Engineer: The target is a pentapeptide repeat-containing protein from a Micrarchaeota archaeon: MGMIKSAKESGKAVDLRSKSLSGVDLSKLDLSEAKLSRANLKGANLSKANLERADLSDANLEGANLTDANLAFAKLDRANFKKTNLTGVDLSKVDMDNVKD

The starting nanobody, numbered sequentially like the target, is: QVQLQESGGGLVQPGGSLRLSCAASGLTFSDVPMGWFRQAPGKEREFVAMINWDGSSTDYADSVKGRFTISRDNGKNTVYLQMDSLKPEDTAVYYCAAVGNVDPDGSRGRLKASWGQGTQVTVSS

The two are predicted to dock like this:
């Protein structure tokens, strides 16, 4: 948590790559452009967090709460979204594959 | 492969009701949020409603709040959209979507929206 405050005060992107953040309350934080690749966020509370343009590639978000989070233009490649709560996310701005059946 | 089949569209008068259904196969339905989107001619596809994987959380576009209700039955792999108090502005093709990274071969691990073919809802003036 101190790393987030320090990075924002210096204007630098938050770097939490590969961190173990399982079950952690990160709600309402400004994590825009944060480096979260390979982070373990299983069950984390990210509700209302700003994750715009964050790098969540390869992150584990299984069971995470992303209610009302801003995921616009985030990198989500290979992230685990099983049982993730995405209600309130504006999906029109999320970088995803659109597949018609 | 993920298959989503919408049904229940049709022509209705203003103030009327329709219930849309979407049967899903080829995915672990209880792991993923489901949603409804719509696209009117000449407009971009827009969000209508979403329900999380176990049904405990829902969200709606402001334009439909209080009139539309999303629900799901995980025993039948089906998501529903109850549309009440329909207005001409609701005229659109409605698409069911499964949102998640459920690609079984792992070749593309990005967050995906798998879409059905859509069902037409027309609210006459």
């Amino acid at each position: 948590m101190g790393m987030i405050k320090s990075a924002k005060e210096s204007g630098k992107a938050v770097d939490l790559r590969s961190k173990s953040l399982s079950g952690v309350d990160l709600s309402k934080l400004d994590l825009s452009e944060a480096k979260l690749s390979r982070a373990n966020l299983k069950g984390a509370n990210l509700s209302k967090a700003n994750l715009e343009r964050a790098d969540l590639s390869d992150a584990n978000l299984e069971g995470a709460n992303l209610t009302d989070a801003n995921l616009a233009f985030a990198k989500l490649d290979r992230a685990n979204f099983k049982k993730t709560n995405l209600t309130g996310v504006d999906l029109s701005k999320v970088d995803m594959d659109n597949v018609k059946d | 492969q993920v298959q989503l089949q919408e049904s229940g569209g049709g022509l209705v008068q203003p103030g009327g009701s329709l219930r849309l259904s979407c049967a899903a196969s080829g995915l672990t339905f209880s792991d993923v949020p489901m949603g409804w989107f719509r696209q009117a001619p000449g407009k971009e596809r827009e969000f209508v409603a979403m329900i999380n994987w176990d049904g405990s959380s829902t969200d709606y576009a402001d334009s439909v709040k209080g009139r539309f209700t999303i629900s799901r039955d995980n025993g039948k792999n089906t998501v529903y959209l109850q549309m009440d108090s329909l207005k001409p502005e609701d005229t659109a093709v409605y698409y069911c979507a499964a949102v998640g990274n459920v690609d079984p071969d792992g070749s593309r691990g990005r967050l995906k929206a798998s879409w059905g073919q859509g069902t037409q809802v027309t609210v006459s003036s």

Analyst: Every structure and every effect described here is computed rather than measured.

Engineer: Is predicted binding preserved, improved or reduced following T to L at position 58 and S to G at position 114?

Analyst: Reduced. Binder T58 in CDR2 only grazes target T87, and S114 in CDR3 only grazes target V99. The variant has no reliable placement on the target, which such light contacts don't explain. The starting design remains the template, our best so far.

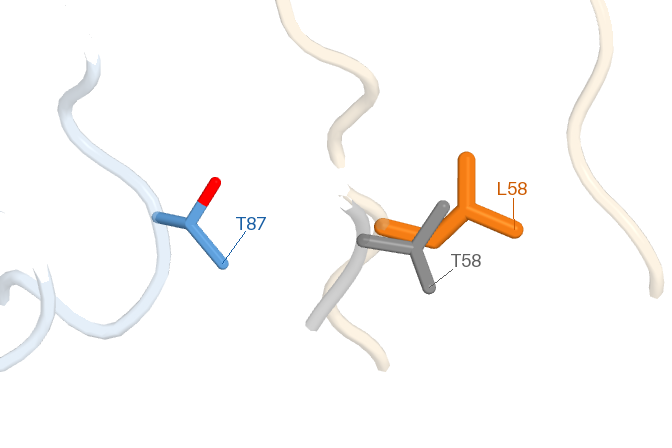
T to L at position 58 near target T87, with the old side chain gray, the new one orange and target residues blue. Only one of the repeated predictions is pictured each time, with dashes for its possible hydrogen bonds; the text counts only contacts that most of the models share.

Engineer: Consider D to S at position 31, S to N at 57, N to G at 101 and R to Q at 108. Do they raise, lower or preserve predicted binding?

Analyst: They lower it. Binder D31 in CDR1 forms a salt bridge with target K83, S57 hydrogen-bonds to target T87, and N101 to the backbone of target A79 and F81. R108 has no steady partner. Removing the charge at 31 and the amide at 101 may both cost something, but the variant's position is uncertain.

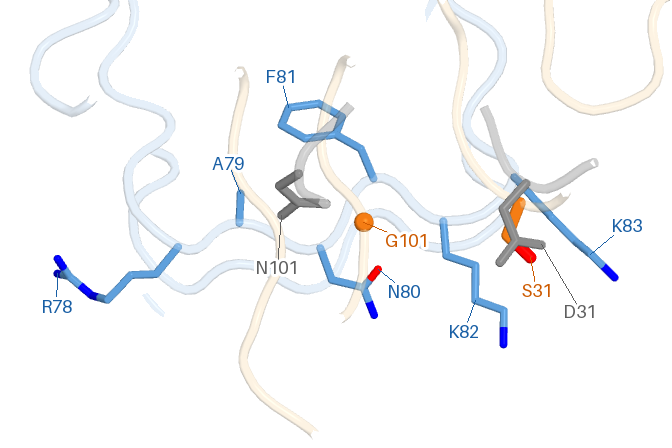
D to S at position 31 and N to G at 101, beside target R78 through K83.

Engineer: Say whether S to N at position 57 with A to N at 113 raises predicted binding.

Analyst: It doesn't; it lowers it sharply, leaving no dependable complex. Binder A113 rests on target M96 and pairs its backbone with target D97 and V99. A polar amide may suit that methionine poorly, though the substitution facing target T87 could also be responsible.

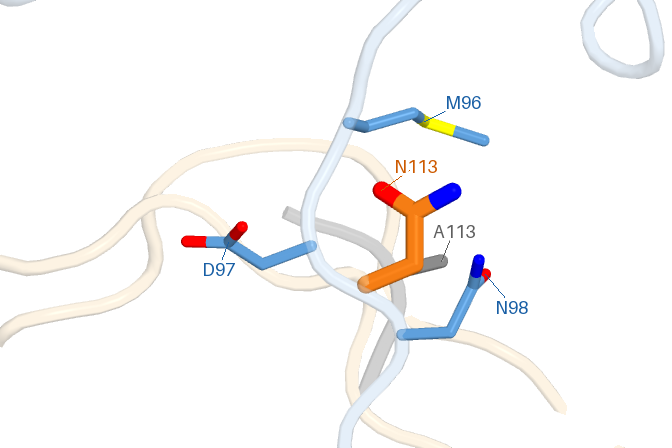
A to N at position 113, overlaid on the template's pose near target M96, D97 and N98.

Engineer: Classify the predicted effect of V to L at position 99, R to N at 110, L to V at 111 and S to Y at 114: affinity-enhancing, affinity-reducing or neutral?

Analyst: Affinity-reducing. In CDR3, V99 lies against target L91, R110 forms salt bridges with target D77 and D95, and L111 nestles among target L76, F81 and M96. Asparagine gives up the charge, and valine may be too short for that hydrophobic patch. With the new arrangement unresolved, both are inferences.

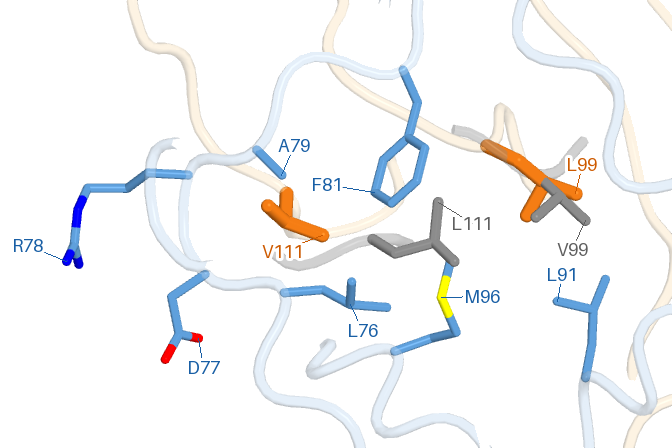
L to V at position 111 and V to L at 99, with target L76, F81, L91 and M96.

Engineer: Might a variant with V to P at position 99, G to L at 109, L to P at 111 and S to K at 114 be expected to bind more poorly?

Analyst: Yes, much poorer binding is expected, with no settled pose. Binder G109 and L111 make backbone hydrogen bonds with target R78 and D97, respectively. Proline lacks a backbone NH and could disrupt the pairing at 111, though no substitution is isolated.

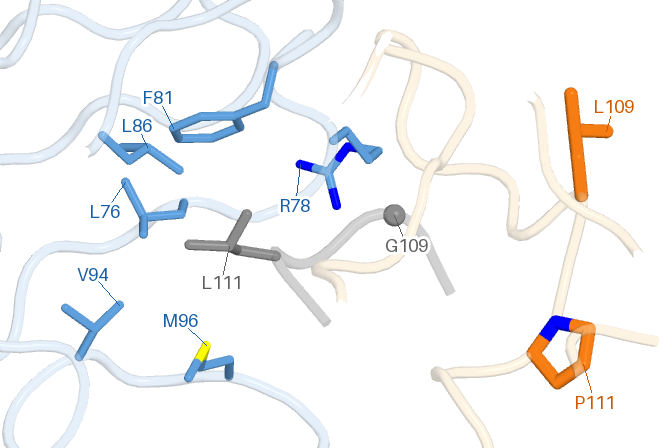
L to P at position 111 and G to L at 109, overlaid on the template's pose near target L76, R78, F81 and M96.

Engineer: Suppose V to Y at position 32, P to A at 33, S to G at 56 and R to S at 108 were introduced. What would happen to binding?

Analyst: Probably little change, by the prediction. The new Y32 reaches target K82, A33 and S108 brush target L86 and D77, and position 56 still has no steady partner. Binder N52 gains hydrogen bonds to target N85, L86 and T87, but S57 loses its bond to T87, and D31 and D59 lose some packing. Gains and losses seem to cancel, and the template stays.

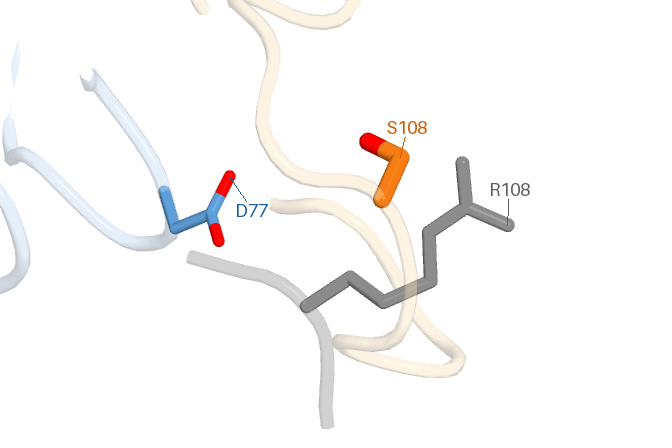
R to S at position 108 near target D77, with the old binder overlaid on the new pose.

Engineer: Is predicted binding preserved, improved or reduced following K to D at position 112 and S to I at 114?

Analyst: Greatly reduced, with no credible placement. Binder K112 skims target M96 and D97, and S114 skims target V99. An aspartate near D97 could bring charge repulsion, but the isoleucine may contribute too.

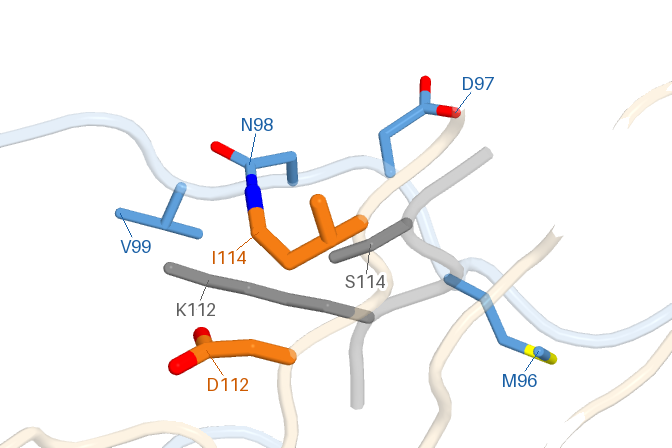
K to D at position 112 and S to I at 114, beside target M96 through V99.

Engineer: Consider S to H at position 57, D to N at 59, L to Y at 111 and S to M at 114. What do they do to predicted binding?

Analyst: They lower it, and the complex is ill-defined. Binder S57 and D59 hydrogen-bond to target T87 and the backbone of G88. Histidine may crowd that spot, while tyrosine brings bulk and a hydroxyl to the hydrophobic patch around target F81.

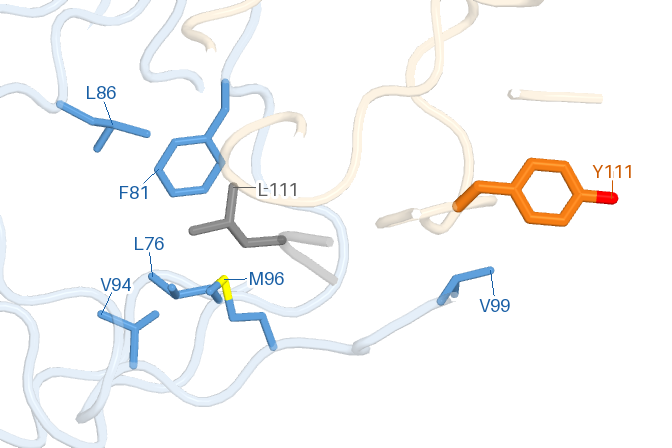
L to Y at position 111, overlaid on the template's pose among target L76, F81, L86 and M96.

Engineer: Say whether S to T at position 57, N to Y at 101, G to L at 109 and L to W at 111 raise predicted binding.

Analyst: They don't; it falls steeply. Binder N101 and L111 both touch target F81, and two large rings may not fit there. Threonine keeps a hydroxyl at 57, while leucine adds bulk near target R78. Without a trustworthy structure, their separate effects are unknown.

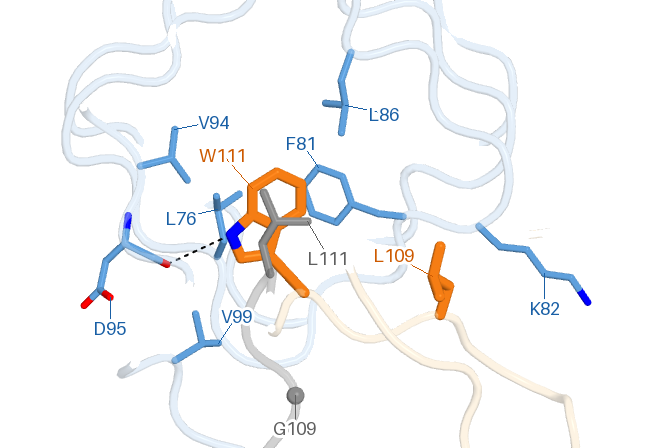
L to W at position 111 and G to L at 109, with target L76, F81, K82 and L86.

Engineer: How would you classify the predicted effect of N to P at position 52, S to D at 57, N to F at 101 and L to I at 111?

Analyst: Strongly affinity-reducing, with no clear docking position. Binder N52 lies against target N85, and proline could distort CDR2 there. Phenylalanine cannot make the side-chain hydrogen bonds of N101, and isoleucine changes the shape offered to target F81 and M96. Any of the four could matter.

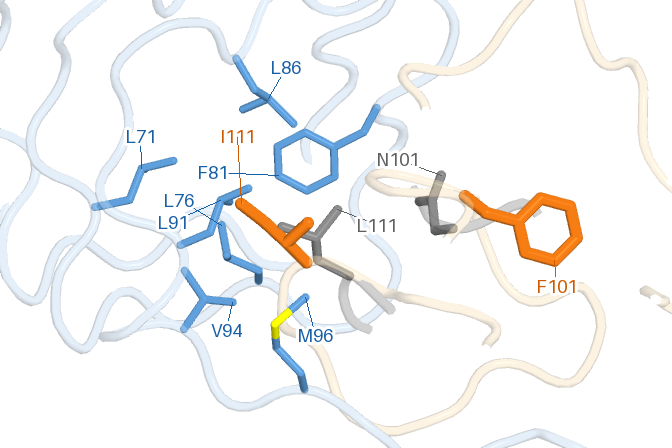
L to I at position 111 and N to F at 101, among target L76, F81, L86 and M96.

Engineer: Might a variant with P to V at position 33 and G to D at 106 be expected to bind more poorly?

Analyst: No; it should bind better, and it becomes the template. Binder P33 only grazes target T84 and L86, whereas V33 packs against L86, a plausible hydrophobic gain. Position 106 has no steady contact either way, though it could influence the loop's shape. Binder S30 gains a hydrogen bond to target K83, and the backbone bond with target R78 passes from G109 to R108.

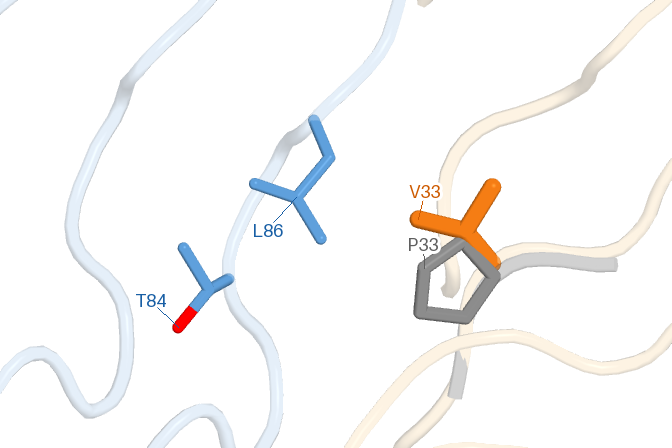
P to V at position 33, beside target T84 and L86.

Engineer: Suppose S to A at position 57 and D to E at 59 were introduced. What would happen?

Analyst: Predicted binding would weaken. Alanine loses the hydrogen bond to target T87 and merely brushes N85. The longer E59 bonds to the backbone of target G88 but approaches the like charge of target D68. Further off, binder L111 and A113 lose backbone bonds to target D97 and V99. We keep the template.

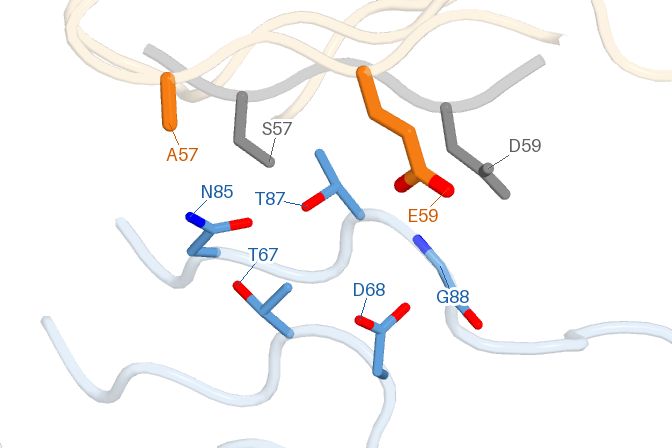
D to E at position 59 and S to A at 57, with target D68, N85, T87 and G88.

Engineer: Is predicted binding preserved, improved or reduced following S to M at position 57 and R to W at 110?

Analyst: Reduced by a wide margin, with no convincing pose. Methionine removes the hydroxyl facing target T87. Binder R110 lies against target D97 in this template, and a neutral ring probably suits that acidic neighbor less well.

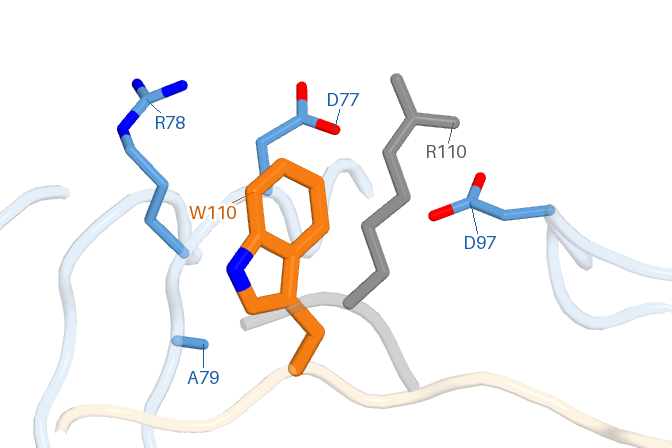
R to W at position 110, near target D77, R78, A79 and D97.

Engineer: Consider N to L at position 52 and D to T at 59. Do they raise, lower or preserve predicted binding?

Analyst: They lower it severely. Binder N52 sits against target N85, and D59 against G88. Leucine may be a poor match for that polar neighbor, and threonine branches close to the backbone, but the variant cannot be placed well enough to tell.

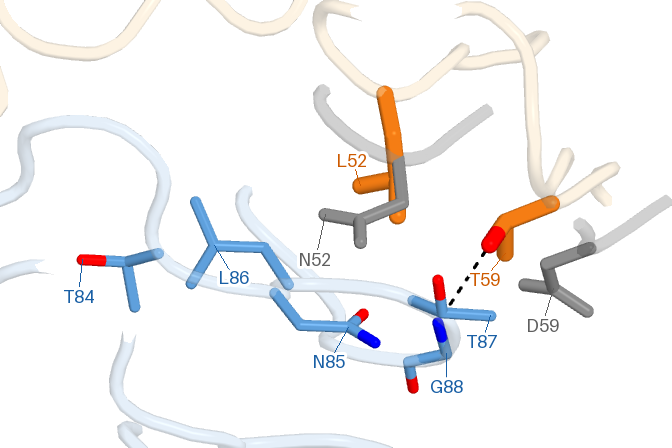
N to L at position 52 and D to T at 59, along target T84 through G88.

Engineer: Say whether D to T at position 59 with N to L at 101 raises predicted binding.

Analyst: It doesn't; it drops heavily, and the pose is again uncertain. Leucine cannot replace the hydrogen bond from binder N101 to the backbone of target F81. Threonine at 59 features in two large losses, which is suggestive, but it never appears alone.

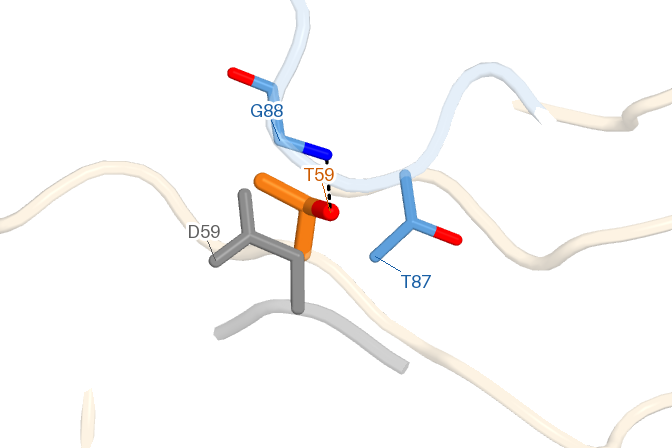
D to T at position 59, beside target T87 and G88.

Engineer: Classify the predicted effect of S to Y at position 57 with K to N at 112.

Analyst: Strongly affinity-reducing, with no well-defined complex. In this template, binder K112 forms a salt bridge with target D97, which asparagine cannot do. Tyrosine may also be too long to reproduce serine's bond to target T87.

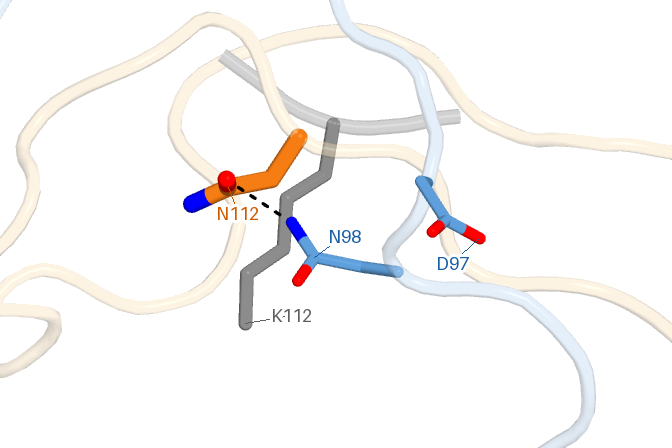
K to N at position 112, near target D97 and N98.

Engineer: Might a variant with D to N at position 54, S to T at 57, S to D at 107 and G to L at 109 be expected to bind more poorly?

Analyst: No; it should bind better, and all four carry forward. Binder T57 hydrogen-bonds to target N85 as well as T87. Where G109 only skimmed target R78 and A79, L109 packs against R78 and takes the backbone bond back from R108. Binder N101 adds a bond to the backbone of target K82, while 54 and 107 still have no steady partners. Credit can't be divided, but the earlier losses involving T57 or L109 probably reflect their companion substitutions.

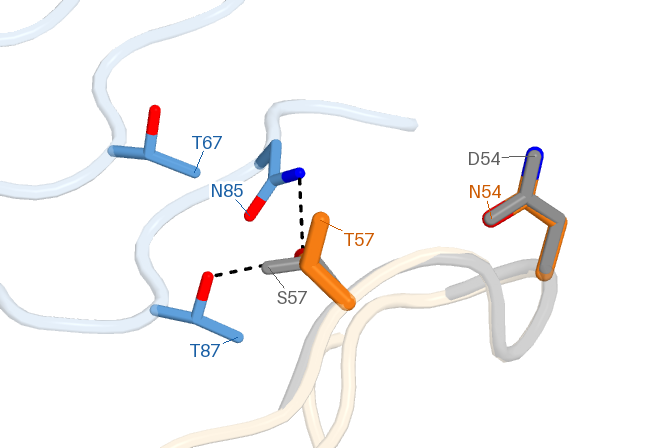
S to T at position 57 and D to N at 54, with target T67, N85 and T87.

Engineer: Suppose P to D at position 104 and A to L at 113 were introduced. What would happen to binding?

Analyst: It would likely improve, according to the prediction, and this becomes the template. Binder P104 has no steady contact, but D104 forms a salt bridge with target K82. L113 keeps alanine's contact with target M96, extends to N98 and pairs its backbone with target D97 and V99. Framework W115 gains a hydrogen bond to target N98 and packs against K100. Both substitutions plausibly help.

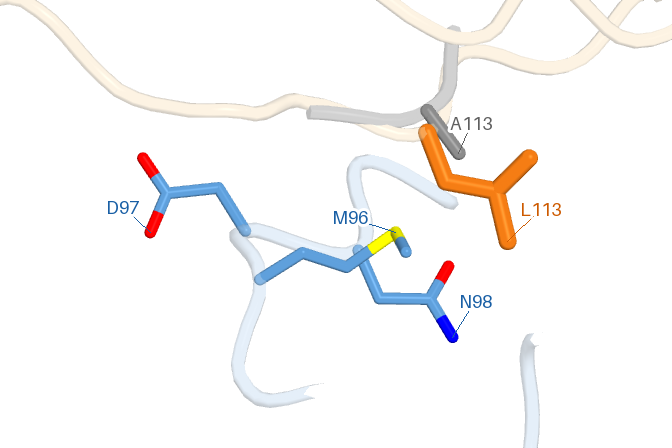
A to L at position 113, beside target M96, D97 and N98.

Engineer: Which design is best overall?

Analyst: That last template, which has a confidently modelled interface and is predicted to bind far better than the start: QVQLQESGGGLVQPGGSLRLSCAASGLTFSDVVMGWFRQAPGKEREFVAMINWNGSTTDYADSVKGRFTISRDNGKNTVYLQMDSLKPEDTAVYYCAAVGNVDDDDDRLRLKLSWGQGTQVTVSS

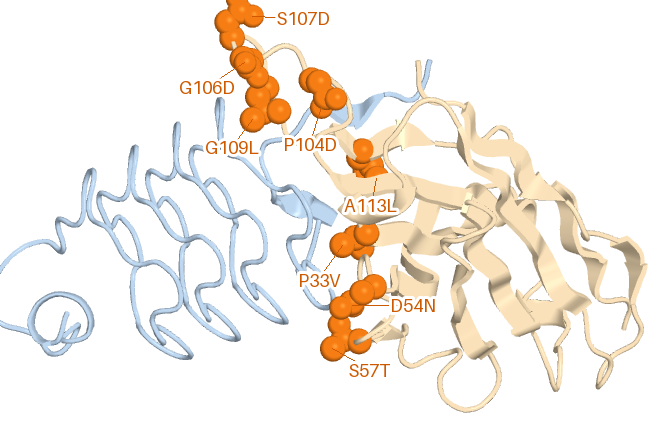
The final complex, with the target pale blue, the binder pale orange and side chains that differ from the start as orange spheres.

Engineer: What does this target want from a binder?

Analyst: The predictions favor hydrophobic side chains of moderate size: L111 and L113 against target F81 and M96, L109 along R78, V33 on L86, and M50 and V99 on L91. They also favor CDR3 backbone pairing with target R78, D97 and V99, with W115 alongside N98 and K100.

Around that core, they favor acids at binder 31 and 104 for target K83 and K82, and basic residues at 110 and 112 for target D97. Compact polar side chains suit the remaining loop contacts: serine or threonine at 57 for T87, asparagine at 52 against N85, aspartate at 59 beside G88, and asparagine at 101 for the backbone of F81.

They disfavor replacing L111 or N101, bulky residues at 57, a longer acid at 59 near target D68, and losing positive charge near D97. Because the substitutions come in groups, each preference is an inference.